Side-chain replacements in a minibinder against a GNAT-family acetyltransferase

An isoleucine on a short stretch of helix marks the centre of the binding site on this bacterial GNAT-family acetyltransferase, with strands to one side and loops to the other. The binder is a 64-residue helical miniprotein. All structures and changes in binding are computed from modelled interfaces, not measured.

Target sequence: MIRKAVLDDIDLIEDTYNEHFKYEIEHEAYTVFKKGVYPTRADAERAINLKTMFVYEENRSIGGSIIIDKVQPTEYADIPWKGNFSKDEVMVIHLLMVRPSMSGKGIATLLIGYAVELAKTYNCKTLRLDTGSQNIPAVSLYKKNGFEIVASAPKKVGDVIAHKNHLYLERVL

Starting binder sequence: SERERIRRKMREALEMMEAMENGDFERLDEFVDRFADDPEFIRAFQILFSMSEEERRELRAELR

In silico complex, binder last:
Amino acid sequence: MIRKAVLDDIDLIEDTYNEHFKYEIEHEAYTVFKKGVYPTRADAERAINLKTMFVYEENRSIGGSIIIDKVQPTEYADIPWKGNFSKDEVMVIHLLMVRPSMSGKGIATLLIGYAVELAKTYNCKTLRLDTGSQNIPAVSLYKKNGFEIVASAPKKVGDVIAHKNHLYLERVL
Amino acid sequence: SERERIRRKMREALEMMEAMENGDFERLDEFVDRFADDPEFIRAFQILFSMSEEERRELRAELR
Repeated sequence: MIRKAVLDDIDLIEDTYNEHFKYEIEHEAYTVFKKGVYPTRADAERAINLKTMFVYEENRSIGGSIIIDKVQPTEYADIPWKGNFSKDEVMVIHLLMVRPSMSGKGIATLLIGYAVELAKTYNCKTLRLDTGSQNIPAVSLYKKNGFEIVASAPKKVGDVIAHKNHLYLERVL
Repeated sequence: SERERIRRKMREALEMMEAMENGDFERLDEFVDRFADDPEFIRAFQILFSMSEEERRELRAELR
């Protein structure tokens, strides 16, 4: 089941990050995520306190998490999005993470579906996200969930280019 | 052969990177659809990301 994360979830959420980092040491690293940099326990705590983190819970375990809010990264202003929507009409997906040991159960699809329904509840007209361009599995997942690639551009954090190649995707509702 | 299969995957990965650089998203979509479940292709694409432009140019010439 999918629900809003609470602070008592923090250890289990951190466990999902650590399982992901361990998986990428042992297998192919698809993501730009980096242990000690992003995501961290502090990132999860911030999102929980802002009430923007949601988790998939099964049998008292957390299989995945997602951040869903209306905060567009600065570089989104330069992206040729499919529609001219106001700030309040745009929902953004951040930090979608599924525990590798629970992969293949459709958890990511359920979390994305939850984001879509939440956006409709908030009367948003579109969802936006970005992902590393080498993360082909994530791109395929988002395409299967109605997202379209709209740009290839650098990822910025503030005014600094954090990564040279990201893909920007949008689903108009 | 395994060698020829790997070389084909590298050529396809170079073509996908070119599509991305040129903003050819229709072609990029086709690559994603074909190769999302292909670990060898995904590894090939990640290797290209670690290369310099000069290294990629040399690889492209070698794969001809």

Each candidate is built on and compared with the parent, the best design so far.

Candidate 1. The binder replacements are M to F at position 16, D to I at 29 and F to Y at 49. M16 touches target I136, D29 pairs with target K143, and F49 lies against target S133, Q134 and N165. The resulting binder is predicted to be far looser than the parent. It has no reliable modelled pose, so contacts cannot identify the cause.

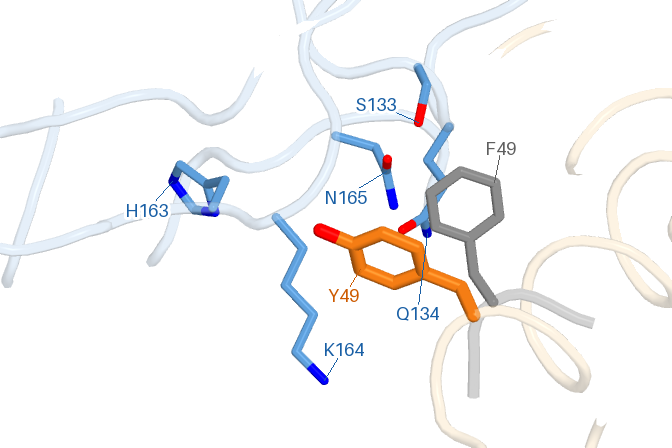
F to Y at position 49 near target S133, Q134 and N165, with the old side chain gray, the new one orange and target residues blue. These views use one predicted model apiece and draw its polar contacts as dashes; a bond that most other predictions lack is treated as absent in the text.

Candidate 2. F to K at position 45 replaces a helix 3 ring resting on target Q134 and I136. Binding is likely much weaker. No dependable pose emerges; presumably a charged lysine is a poor cover for the nonpolar isoleucine.

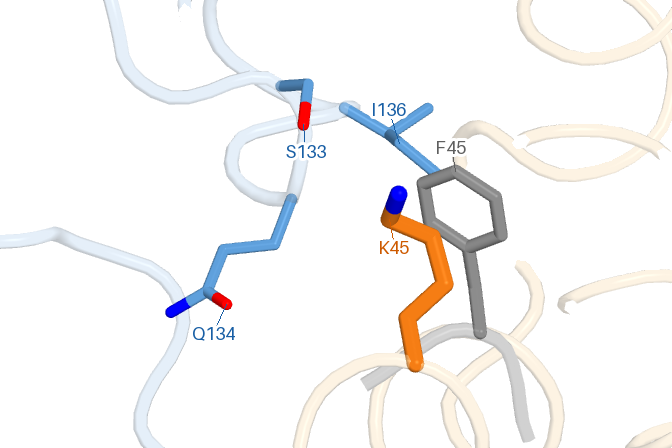
F to K at position 45, with target S133, Q134 and I136.

Candidate 3. The replacements are M to F at position 16, F to M at 25 and A to E at 36. M16 meets target I136, F25 spans target strand residues I149 to S152, and A36 grazes target I136, P137 and S140. Carrying these, the binder is probably weaker. E36 gains a hydrogen bond to target S140 and a salt bridge to K144, and F16 keeps its contact. However, M25 misses S152, and binder L28 and F41 lose target L167 and I136, respectively. Lost nonpolar contact may outweigh the polar gains.

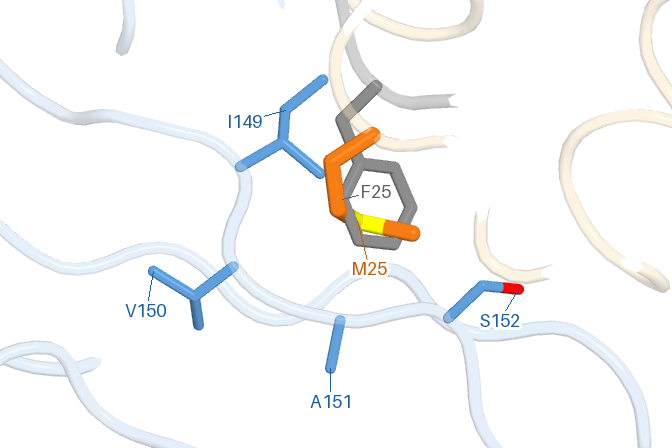
F to M at position 25, with target I149 through S152.

Candidate 4. M to Y at position 20 accompanies Q to E at 46. M20 touches target S133 and L167, while Q46 hydrogen-bonds to the target A29 backbone and contacts Y30 and Q134. With both introduced, the prediction is impaired binding. The placement is uncertain, but crowding by tyrosine or an acid near target E28 could be responsible.

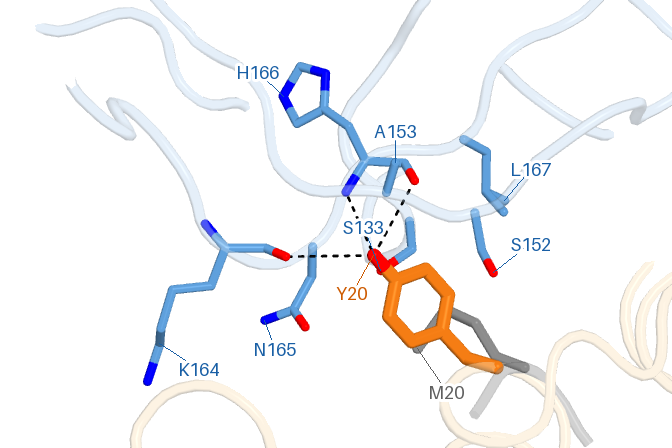
M to Y at position 20, with target residues including S133, N165 and L167.

Candidate 5. D to H at position 33 and F to M at 41 alter a salt bridge to target K143 and a contact with target I136. The pair amounts to a predicted downgrade. Neither new residue holds a steady contact, and binder V32 also loses K143. Either site could account for the decline.

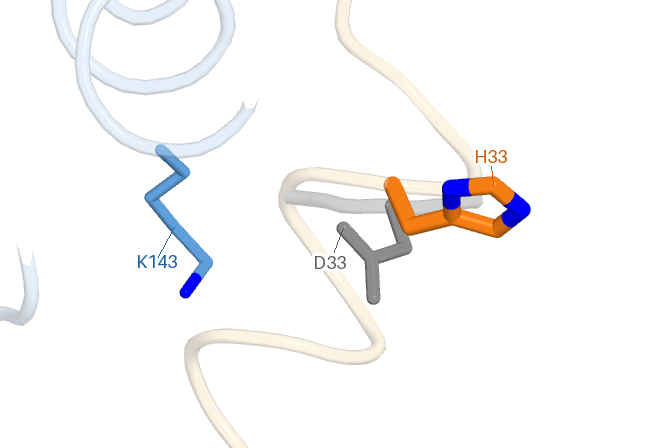
D to H at position 33, with target K143.

Candidate 6. D to Q at position 29 removes a helix 2 charge paired with target K143. The replacement leaves the modelled interaction about the same. Q29 still lies against the lysine and binder D33 keeps its salt bridge, suggesting that one acidic partner suffices.

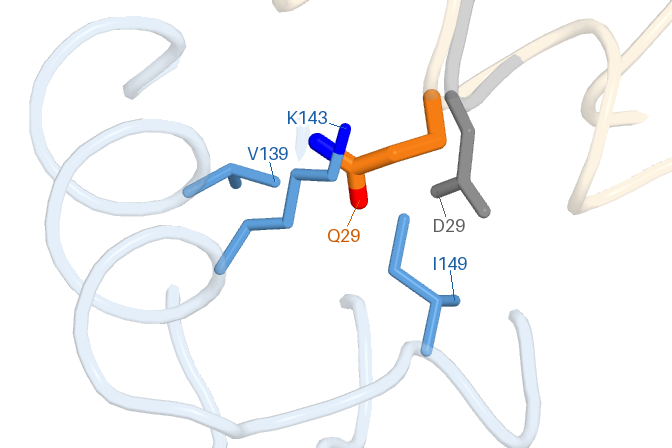
D to Q at position 29, with target V139, K143 and I149.

Candidate 7. R to Y at position 43 and Q to N at 46 affect the binder's salt bridge to target E28 and its contacts with target A29, Y30 and Q134. The resulting binder is predicted to be about as tight as the parent. Y43 leans on E28 and N46 hydrogen-bonds to Q134, which may offset the lost interactions.

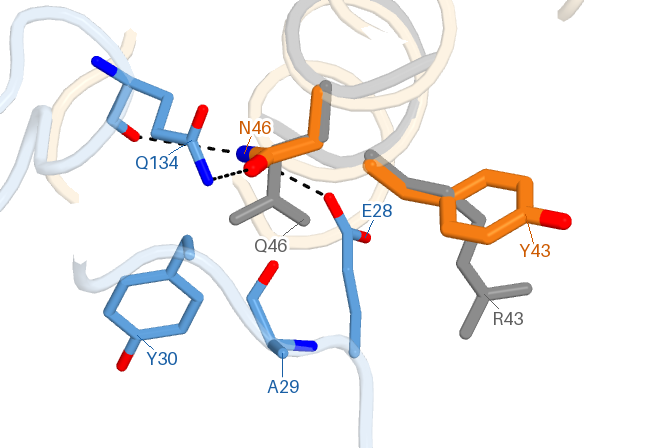
Q to N at position 46 and R to Y at 43, with target E28, A29, Y30 and Q134.

Candidate 8. L to R at position 28 changes a helix 2 residue seated against target I149 and L167. Binding is likely far looser, and no trustworthy pose results. This nonpolar strand surface probably cannot accommodate a buried charge.

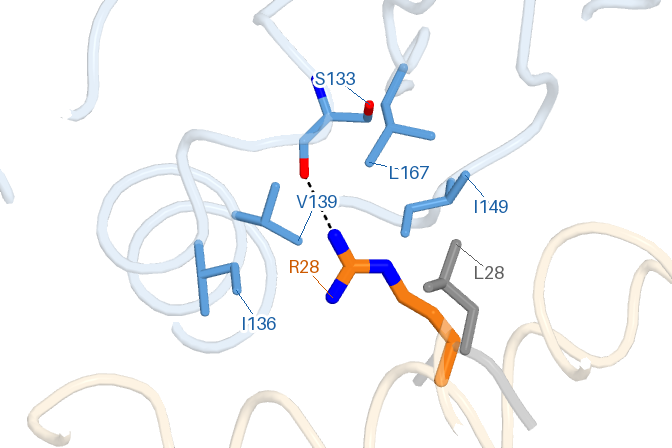
L to R at position 28, with target residues including I149 and L167.

Candidate 9. The replacements are F to S at position 45, which covers target Q134 and I136, and Q to D at 46, which meets target A29, Y30 and Q134. With them, the binder is probably weaker. S45 only brushes Q134, binder F41 and I42 lose I136, and D46 sits near the like charge of target E28. Both uncovering the isoleucine and repulsion plausibly contribute.

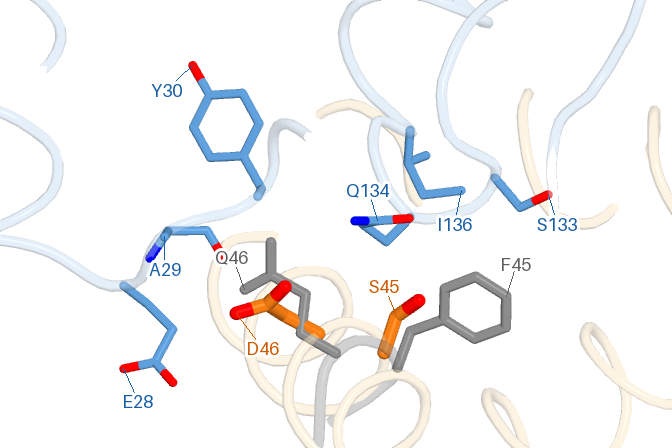
Q to D at position 46 and F to S at 45, with target residues including E28, Q134 and I136.

Candidate 10. L to F at position 28 enlarges the side chain facing target I149 and L167. Once it is introduced, the computed verdict is improved binding. F28 keeps the same partners, so the ring probably fills this nonpolar space more completely. This candidate becomes the parent.

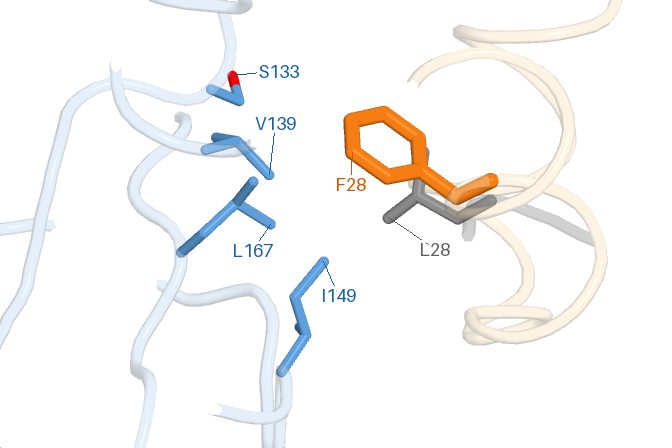
L to F at position 28, with target S133, V139, I149 and L167.

Candidate 11. The replacements are M to N at position 20, F to T at 25 and Q to F at 46. In this parent, M20 touches target S133, N165 and L167, F25 covers target I149 to S152, and Q46 meets target Y30 and Q134. The set is a large predicted downgrade. N20 hydrogen-bonds to target S133, S152 and N165 but leaves L167, T25 reaches only I149 and A151, and F46 spreads over target E28 to Y30 and Q134. The new bonds apparently cannot repay the reduced cover of the strands, although no replacement is isolated.

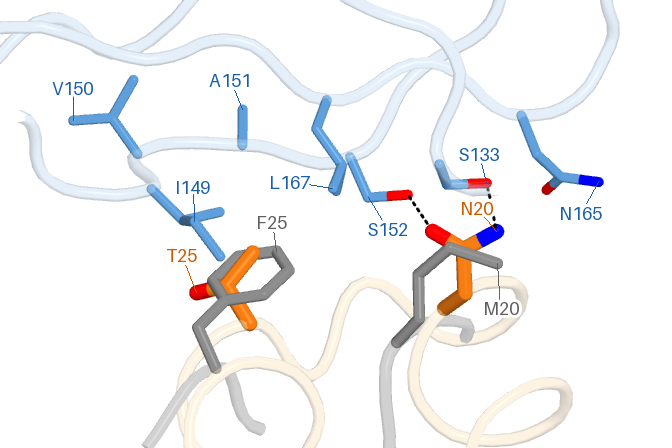
M to N at position 20 and F to T at 25, with target residues including S133, I149, S152 and L167.

Candidate 12. D to N at position 29 comes with F to H at 49. D29 rests against target K143, and F49 against target S133, Q134 and N165. Together they strengthen the modelled interaction. N29 stays on the lysine, while H49 adds a hydrogen bond to S133 and retains the other partners. A polar ring may suit this polar patch, though the credit cannot be divided. Both replacements pass into the parent.

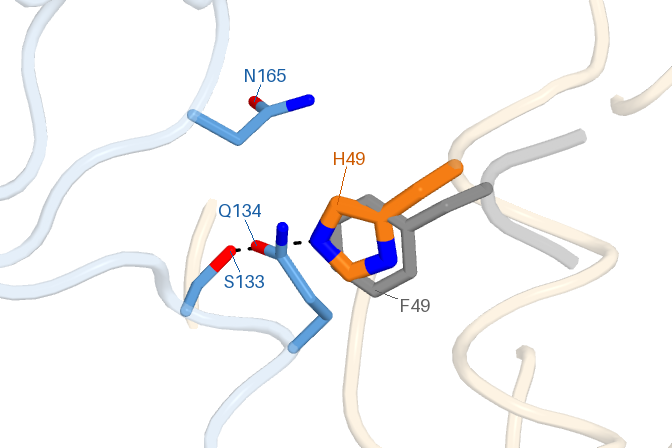
F to H at position 49, with target S133, Q134 and N165.

Candidate 13. The replacements are D to G at position 37, P to K at 39 and F to Y at 45. Loop residue D37 has no lasting contact, P39 skims target E28, and F45 covers target Q134 and I136. The resulting binder is expected to match the parent. G37 and K39 make no stable contact, and Y45 keeps both partners, consistent with the ring being what matters there.

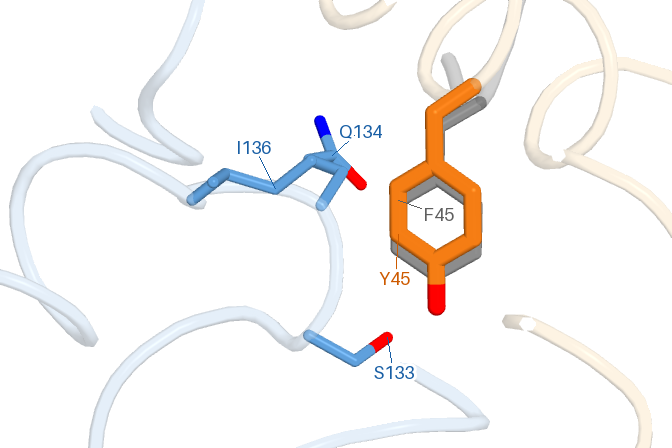
F to Y at position 45, with target S133, Q134 and I136.

Candidate 14. I to L at position 42, which contacts target Y30, I136 and P137, joins F to Y at 45, over target Q134 and I136. Binding is likely on par with the parent. Both new residues keep those partners, as befits conservative replacements, while binder V32 gains I136 and F41 loses it.

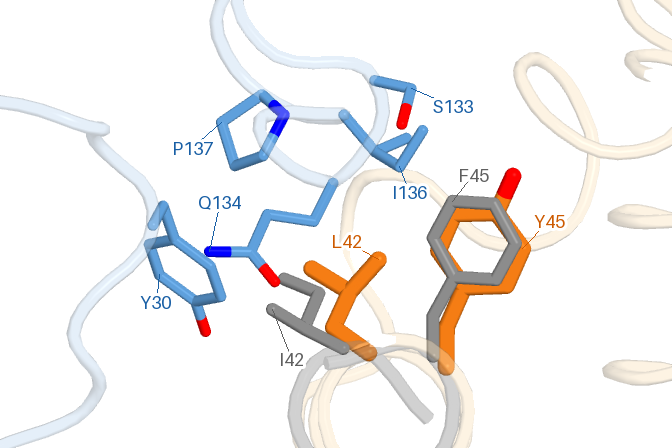
I to L at position 42 and F to Y at 45, with target residues including Y30, I136 and P137.

Candidate 15. F to S at position 25 and F to Y at 28 change the rings over target I149, A151, S152 and L167. Carrying both, the binder is probably much weaker. It has no credible pose. Removing one ring and burying a hydroxyl on the other could each spoil the fit against the strands.

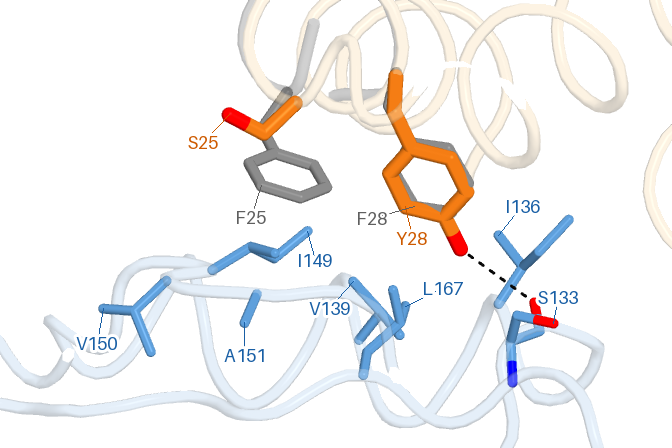
F to Y at position 28 and F to S at 25, with target residues including I149, A151 and L167.

Candidate 16. M to K at position 20 accompanies V to S at 32. M20 meets target S133, S152, N165 and L167, and V32 meets target V139 and S140. With these introduced, the prediction is severe impairment. The binder cannot be placed with confidence, perhaps because both replacements put polar groups against nonpolar side chains.

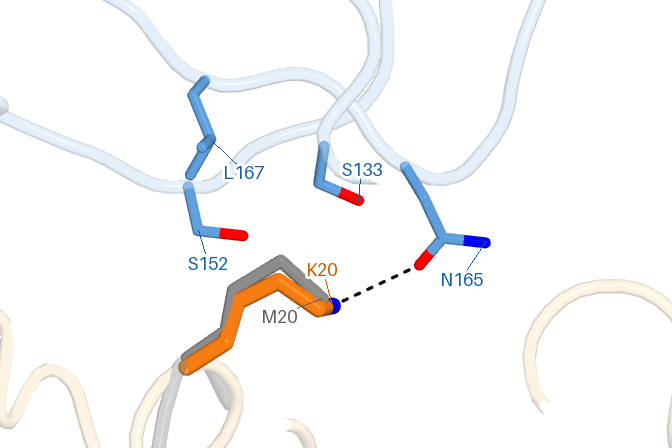
M to K at position 20, with target S133, S152, N165 and L167.

Candidate 17. Leucine enters three helix 3 sites: I to L at position 42, A to L at 44 and Q to L at 46. I42 touches target Y30, I136 and P137, A44 has no steady partner, and Q46 meets target A29, Y30 and Q134. The trio is a predicted upgrade. L42 keeps its partners, L44 stays off the target, and L46 lies against target E28, Y30 and Q134. Binder F28 and V32 gain I136, while F41 loses it. Nonpolar contact at 46 is a plausible but untested explanation. All three are carried forward.

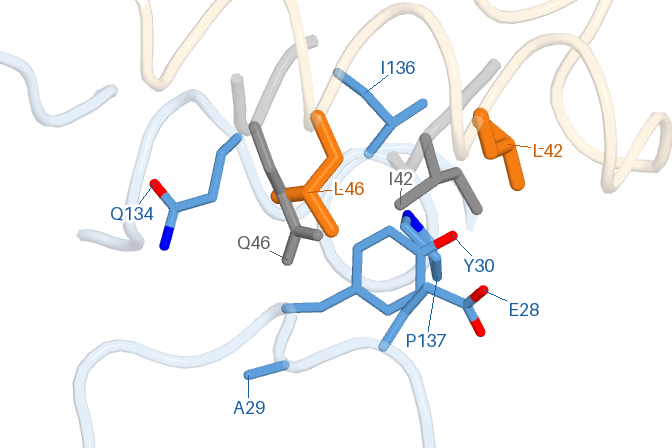
Q to L at position 46 and I to L at 42, with target residues including Y30, Q134 and I136.

Candidate 18. D to H at position 33 and R to Y at 43 remove salt bridges to target K143 and E28, respectively. They greatly weaken the modelled interaction. H33 holds no contact, Y43 rests on E28, and binder V32 loses target I136. Since Y43 is tolerated in candidate 7 and H33 also appears in the weaker candidate 5, suspicion falls on position 33, though losing both bridges may compound the cost.

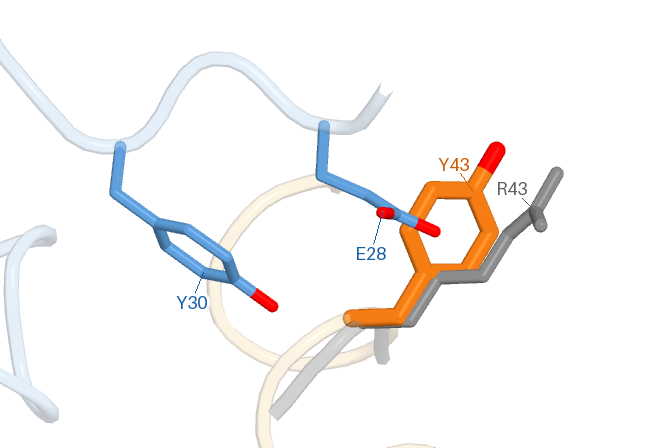
R to Y at position 43, with target E28 and Y30.

The best design is candidate 17, predicted to bind far more tightly than the start, with a confidently modelled interface. It carries F28, N29, L42, L44, L46 and H49.

Final binder sequence: SERERIRRKMREALEMMEAMENGDFERFNEFVDRFADDPEFLRLFLILHSMSEEERRELRAELR

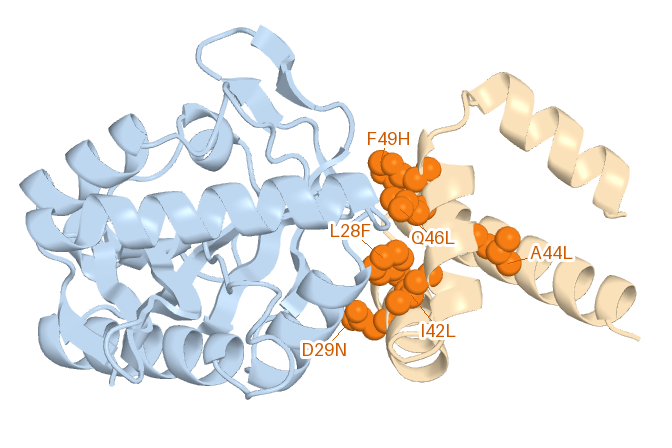
The final complex, with the target pale blue, the binder pale orange and side chains that differ from the start as orange spheres.

The predictions favor a nonpolar core with polar partners at its edges. Binder M16, F28, V32, L42 and F45 surround target I136, with phenylalanine or tyrosine suitable at 45. Binder M20, F25 and F28 cover the strands around target I149 and L167, and phenylalanine outperforms leucine at 28. At the rim, the favored arrangement is an acid at binder 33 for target K143, histidine at 49 for target S133, and leucine at 46 against target Y30. Position 29 accepts a neutral amide, and R43 pairs with target E28 but may be replaceable. The predictions disfavor positive charge at binder 28 or 45 and, on evidence from combined replacements, acids at 46 and polar side chains at 20, 25 or 32.